The target is small ribosomal subunit protein bS20 from Erysipelotrichaceae.

Target sequence: MAIIASNAKRTKTNRKSEAANKSQRSSLKTSLRSFNSAIESGDKEKAEILFNQSNSLLDKSITSNIHHKNYVARKKSDLSLKLNSLK

Starting nanobody, numbered sequentially along the chain: QVQLQESGGGLVQAGGSLRLSCAASGRFSRIFLMGWYRQAPGKERELVATILGPDRISYADSVRGRFTIARDNAKNTVYLQMNSLNPEDTAVYYCNADIEGIDDGRVYNYWGQGTQVTVSS

Folding the sequences together gives this model.
């Protein structure tokens, strides 16, 4: 009884977690691509908006166990360097 | 492959209002970001407002409190409500969107052709 209910809960939680992680990875990829496009076009104001969005998604990726903090730190540094290059 | 069509520009007296629309058409997966830029004669094009999903909105300082951006995802349309217009708002307004392509994992940037807004004193 408890074992069956616990297994059903874990199965539902796993499906919800997998769908959320896939959506989160897709949103992060799109945000990073839009940011790089704004950098290439020289649109500093748009790049700043997408920089903030991408940093937020990167931080969320740590709490969702999608990326390790070291990866996120390196990626944030890369985004900062690209944004500063528009000066 | 994708086209953005602006409408709603025109001539209006100072203090008046206009509502711009921009509809996206063509083949695409989804629209990630939409926004409005404007270019006055002799000036560089500037960002006016952007919308990223339903609760991520940004405005230029010069329009904050007067302009409101909204998005209708069912119609793939973004709106710019412009209130308390003054002659300094006179410009060509351009729609811009970052759109995900179908099954290619890429994001493409598109511009509309622009719509003239003229504010007379």

All structures and binding outcomes here came from computer predictions, not from laboratory measurements.

The first trial, R56→I in the nanobody's CDR2, was expected to reduce affinity. The arginine had hydrogen-bonded to the target's Q53 and S56, although it sat near the like charge of K60. Isoleucine removed that charge but gave up the bonds and only rested against Q53. The binder's F32 and L33 also lost some packing, and the starting design stayed in place.

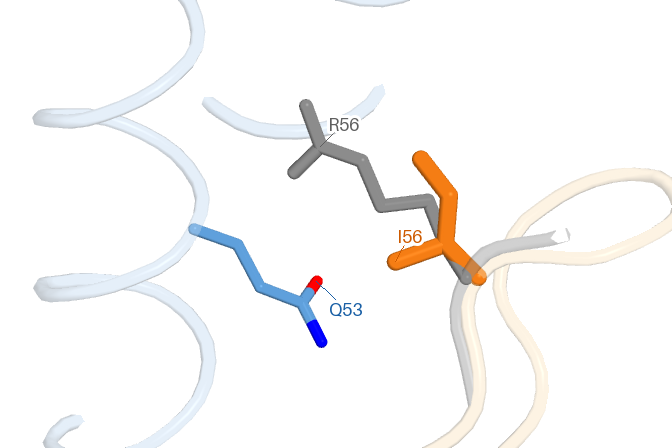
R56→I beside target Q53, with the old binder laid onto the new pose; in the close-ups, the old side chain is gray, the new one orange and target residues blue. These views use one predicted model apiece and draw its polar contacts as dashes; the text follows the consensus of the predictions, so the two can differ.

With D98→N in CDR3, the binder was predicted to bind far more weakly. The aspartate had formed a salt bridge with target K46 and a hydrogen bond with target S34, and the variant could not be placed on the target reliably. Asparagine is nearly the same size but neutral, which suggests that the negative charge mattered.

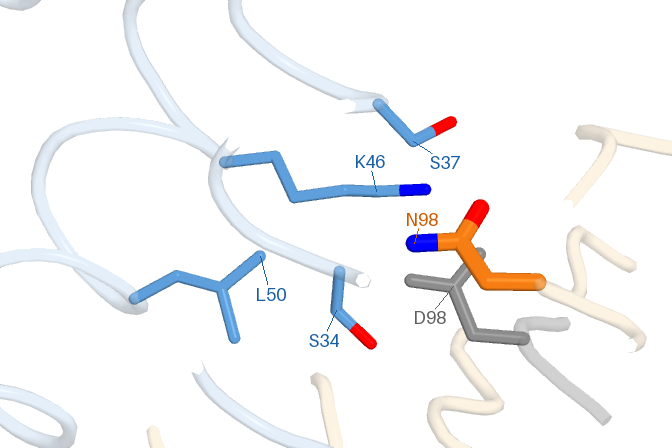
D98→N with target S34, S37, K46 and L50.

Swapping F32→L in CDR1 was expected to enhance affinity. Phenylalanine had lain against the target's T30, S31 and S34, whereas leucine met T30 and R33 in a shifted pose. The binder's L33 picked up target S34 and its L47 reached target I49, while its L52 left Q53, its E100 left T30 and its R30 approached the like-charged R33. The smaller side chain may have let the whole face settle better, and this became the best design so far.

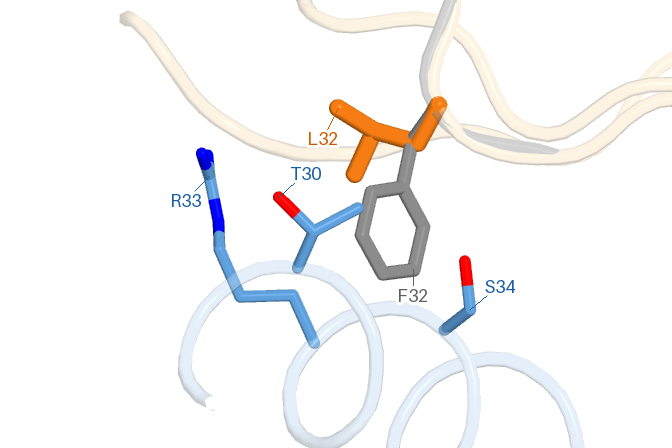
F32→L with target T30, R33 and S34, the old binder laid onto the new pose.

E100→M, in CDR3, weakened predicted binding. In the shifted pose, the glutamate had made a salt bridge with target R33. Methionine could lie against that arginine but could not pair with its charge, and the backbone hydrogen bond from binder G105 to R33 disappeared too. Nonpolar contact seemed a poor substitute here, so glutamate stayed.

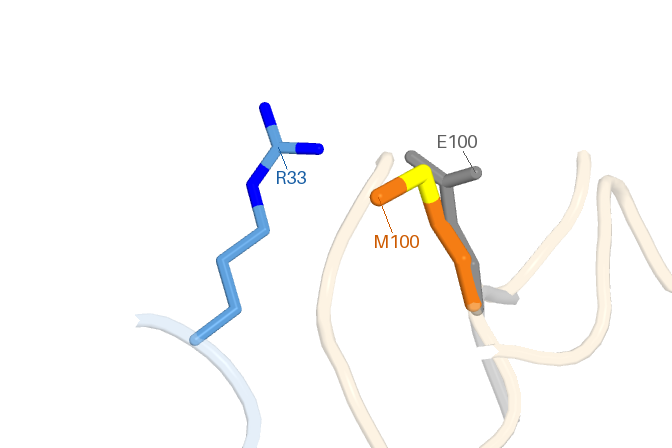
E100→M next to target R33.

The R56→L variant was predicted to bind more tightly. By this stage the arginine was simply leaning on target Q53 and L57, without its original hydrogen bonds. Leucine kept both contacts, and the binder's N96 regained a hydrogen bond to target K46. An uncharged, hydrophobic side chain plausibly suited the neighborhood of L57 better, and the swap joined F32→L in the best design so far.

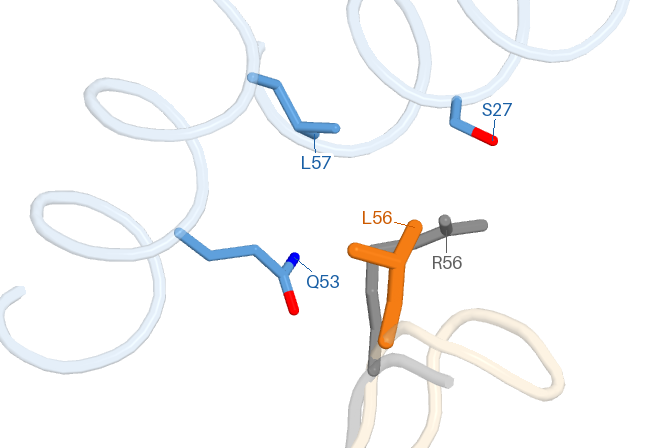
R56→L with target S27, Q53 and L57.

G105→R in CDR3 left the expected affinity essentially unchanged. Glycine and arginine both hydrogen-bonded to target R33 through the backbone. That bond needs no particular side chain, and the arginine added no contact of its own, which probably explains the tolerance. Glycine was retained.

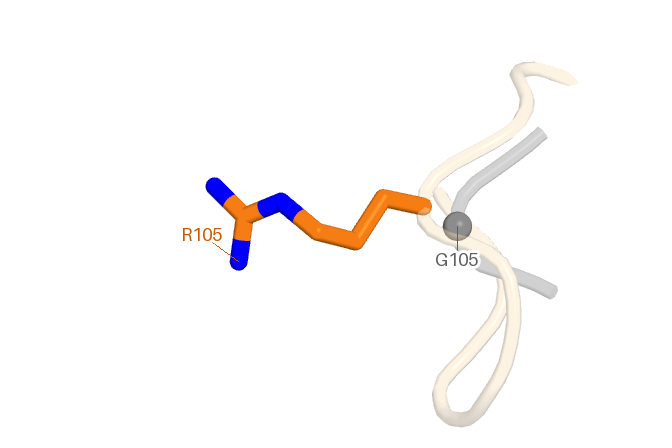
G105→R, with no target residue near enough to be drawn.

In CDR2, L52→I made little difference to predicted binding. Isoleucine covered target T30 and S31 just as leucine had. Binder L56 slipped off target L57 and binder S58 off target I49, without an evident overall cost. The two isomers seemed to serve about equally well, and the swap was not adopted.

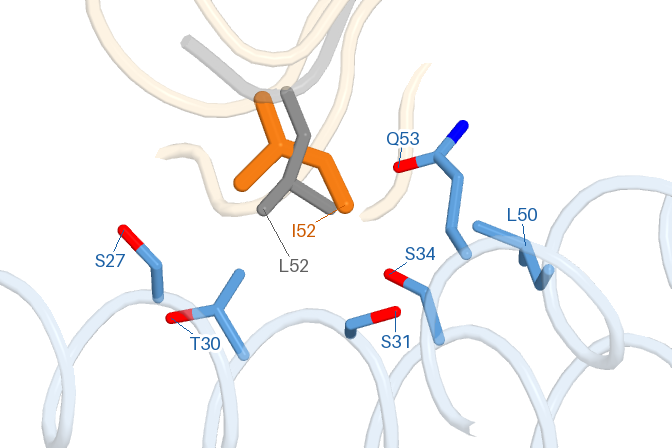
L52→I among target S27, T30, S31, S34, L50 and Q53.

D98→P was expected to reduce affinity sharply. Proline touched target S37 but could make neither the salt bridge to K46 nor the hydrogen bond to S34. Binder L33 traded its packing on S34 for a backbone hydrogen bond, and binder L56 lost target L57. Proline may also have strained the loop, but the missing charge was what it shared with the earlier asparagine.

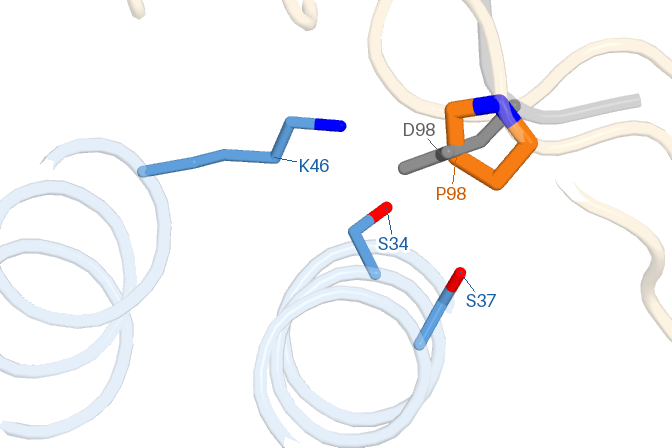
D98→P with target S34, S37 and K46.

Putting histidine in CDR2 with L52→H gave much weaker predicted binding. The ring kept leucine's contacts with target T30 and S31 and added hydrogen bonds to S34 and Q53, while binder L56 reached target S27. However, binder L33 came away from target L50, and binder N96 lost its bond to K46. Accommodating a rigid ring may have cost more elsewhere than the new bonds returned.

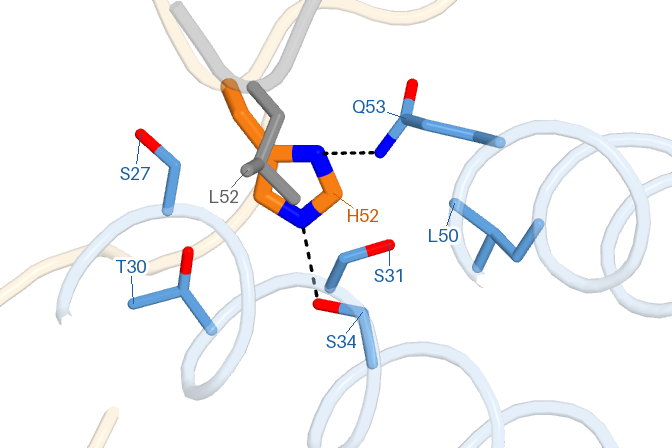
L52→H among target S27, T30, S31, S34, L50 and Q53.

The trial of T50→G, also in CDR2, lowered the expected affinity. Threonine had only grazed target I49, and glycine made no lasting contact. As in the histidine trial, binder L33 lost target L50 and binder N96 lost target K46. The threonine may have mattered mainly by supporting the binder's own surface, since glycine leaves a gap and loosens the backbone.

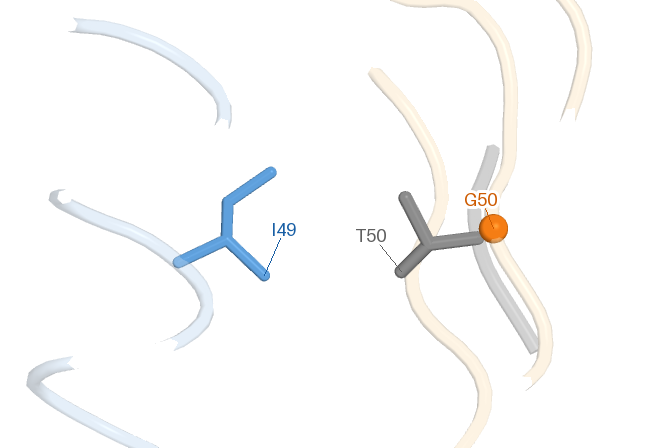
T50→G near target I49.

With L56→V, the nanobody was predicted to bind more weakly. Leucine had spanned target Q53 and L57, but the shorter valine reached only Q53. Binder Y37 also lost its packing on target D43, S58 its contact with I49, and N96 its bond to K46. Isoleucine had likewise met only Q53, albeit in the starting design, so branching close to the backbone seemed to suit this position poorly.

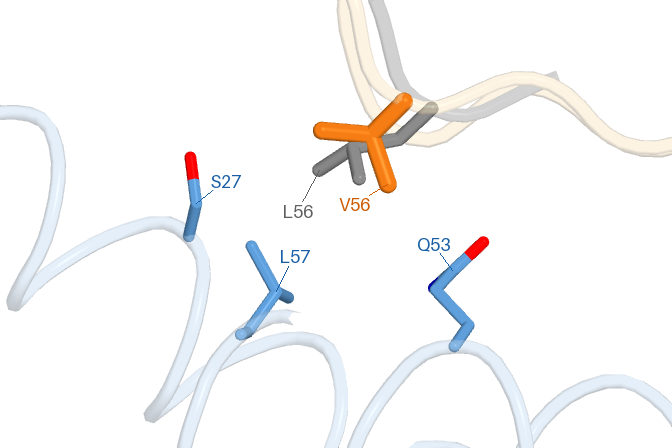
L56→V with target S27, Q53 and L57.

S58→T in CDR2 was expected to reduce affinity. Serine and threonine both sat against target I49, and no other contact changed. The extra methyl group may have been awkward to fit, but the contacts did not explain the result. Serine stayed.

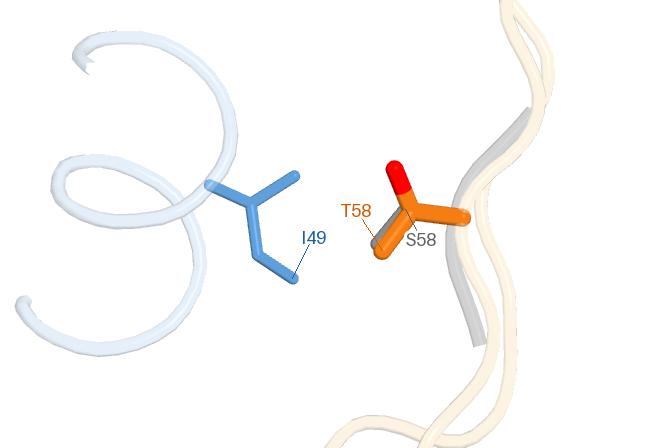
S58→T beside target I49.

The swap L52→Q was predicted to tighten binding. Glutamine preserved leucine's packing against target T30 and S31 and added hydrogen bonds to Q53 and the backbone of S27. The binder's R30 also gained a hydrogen bond to target T30. Unlike histidine, the flexible glutamine found polar partners without displacing other contacts, which probably made the difference. It was carried forward with L32 and L56 in the best design so far.

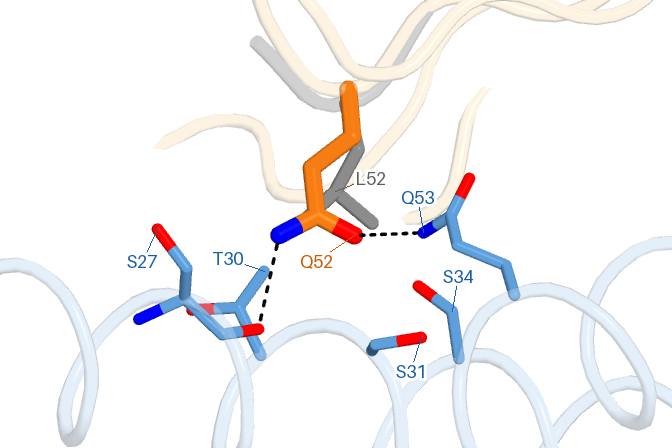
L52→Q among target S27, T30, S31, S34 and Q53.

L32→F, which restored the original CDR1 residue, was expected to lower affinity. Phenylalanine touched the same target residues as leucine, T30 and R33, but the neighboring binder L33 lost its contact with target S34. The larger ring perhaps kept the loop from seating as closely. Leucine had now been favored in two different backgrounds, and it remained.

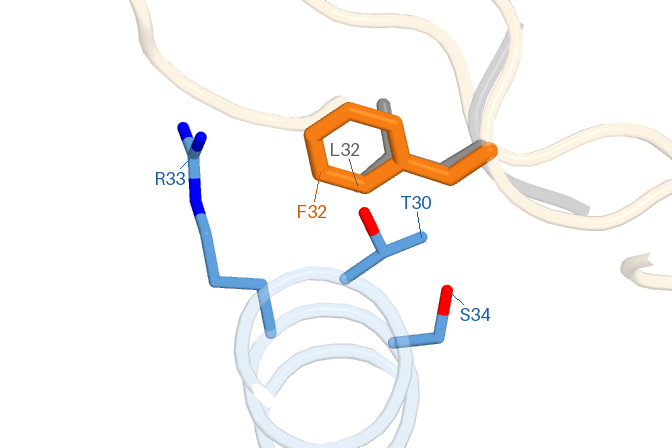
L32→F with target T30, R33 and S34.

In CDR3, V107→R gave a variant predicted to bind less tightly. Valine had rested on target R33, whereas arginine lay against S34 and S37 and hydrogen-bonded to both. Binder Q52 gained a bond to S34, and binder L56 reached target S27 and T30. In exchange, the binder's R30 and L32 lost their hold on target T30, though R30 also moved away from the positive R33. The new contacts apparently did not make up for those given up around T30 and R33.

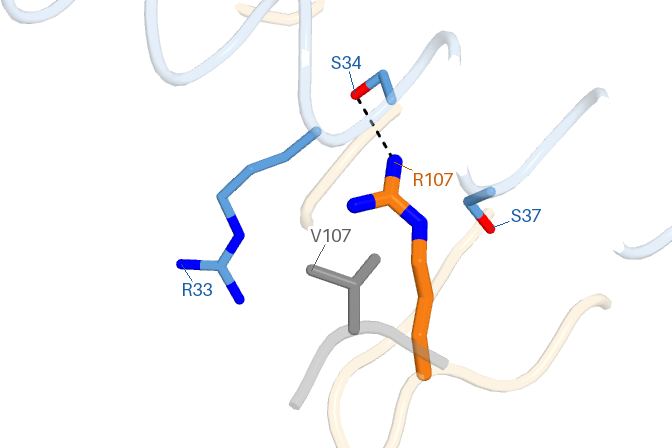
V107→R with target R33, S34 and S37.

L33→P in CDR1 brought a large drop in expected affinity. Leucine had stretched across target S34, K46 and L50, and proline touched only S34. Binder L32 also lost target R33, although binder L47 gained contact with K46. The likely cause was the loss of a hydrophobic side chain long enough to reach both target helices, perhaps compounded by proline's constraint on the loop.

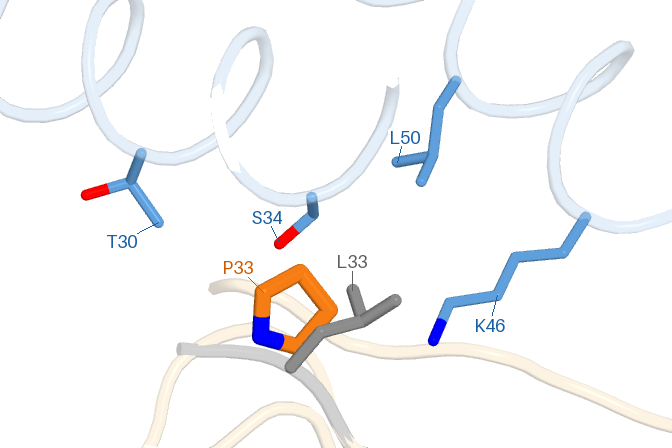
L33→P with target T30, S34, K46 and L50.

The N96→D variant, altered in CDR3, was predicted to bind far more weakly. Asparagine had hydrogen-bonded to target K46, so an acid might have been able to form a salt bridge, yet no dependable pose emerged. Binder D98 already paired with that lysine, and a second negative charge close by may have been unfavorable. Without a reliable structure, that explanation remained tentative.

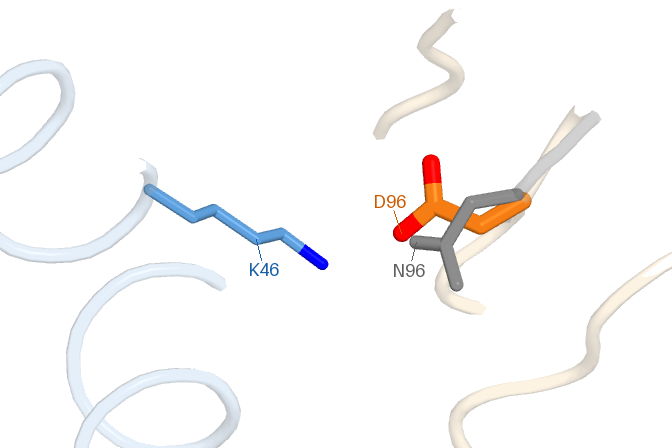
N96→D near target K46, with the variant laid onto the earlier design's pose.

N109→D, farther along CDR3, was expected to reduce affinity greatly. The asparagine had only brushed target S37 and K46, but with aspartate the binder found no convincing placement. Such light contacts could not account for so large an effect, though surplus negative charge near binder D98 was again a possibility. The swap was dropped.

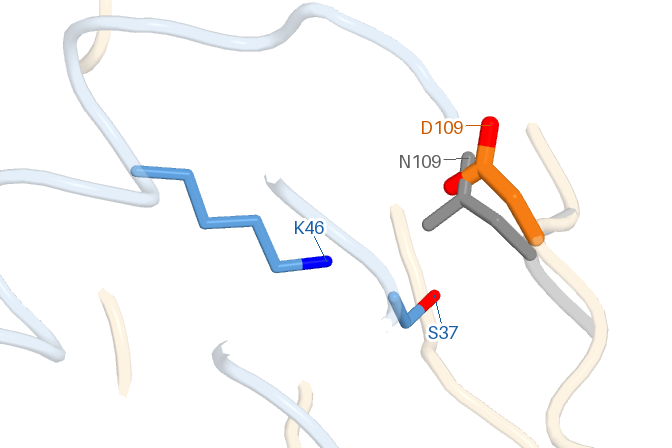
N109→D near target S37 and K46, with the variant laid onto the earlier design's pose.

The best design overall carried F32→L, L52→Q and R56→L. It was predicted to bind far more tightly than the starting nanobody, with a confidently modelled interface.

Final sequence: QVQLQESGGGLVQAGGSLRLSCAASGRFSRILLMGWYRQAPGKERELVATIQGPDLISYADSVRGRFTIARDNAKNTVYLQMNSLNPEDTAVYYCNADIEGIDDGRVYNYWGQGTQVTVSS

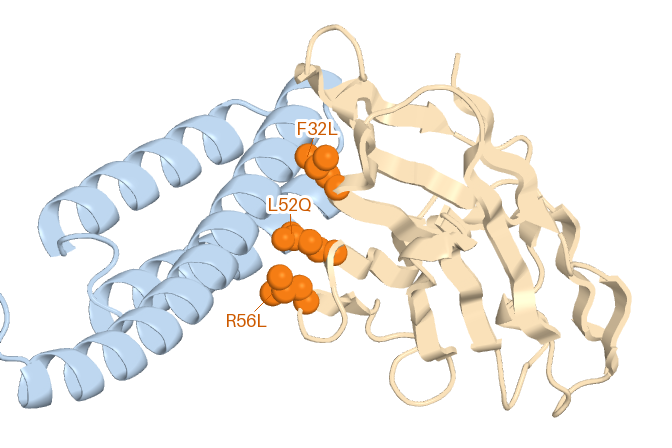
The whole final complex, with the target in pale blue, the binder in pale orange and the side chains that differ from the start as orange spheres.

For this target, the predictions favored an acidic partner for each of two basic residues: binder D98 for target K46, and binder E100 for target R33. Around K46 they preferred neutral asparagines at binder positions 96 and 109. Around R33 they preferred the compact V107 to arginine, while position 105 contributed through its backbone and tolerated a much larger side chain.

The favored packing came from leucines: binder L32 against target T30 and R33, L33 across S34, K46 and L50, and L56 against Q53 and L57. At binder position 52, a flexible glutamine did best, covering target T30 and S31 while bonding to S27 and Q53. Binder T50 and S58 were best left alone near target I49. The framework's Y37 and L47 met target D43 and E45, but neither was varied.

The predictions argued against neutralizing D98 or E100, adding acids at 96 or 109, placing rings at 32 or 52, using proline at 33 or 98, and putting valine or isoleucine at 56. Extra hydrogen bonds were favored only when the surrounding contacts stayed intact.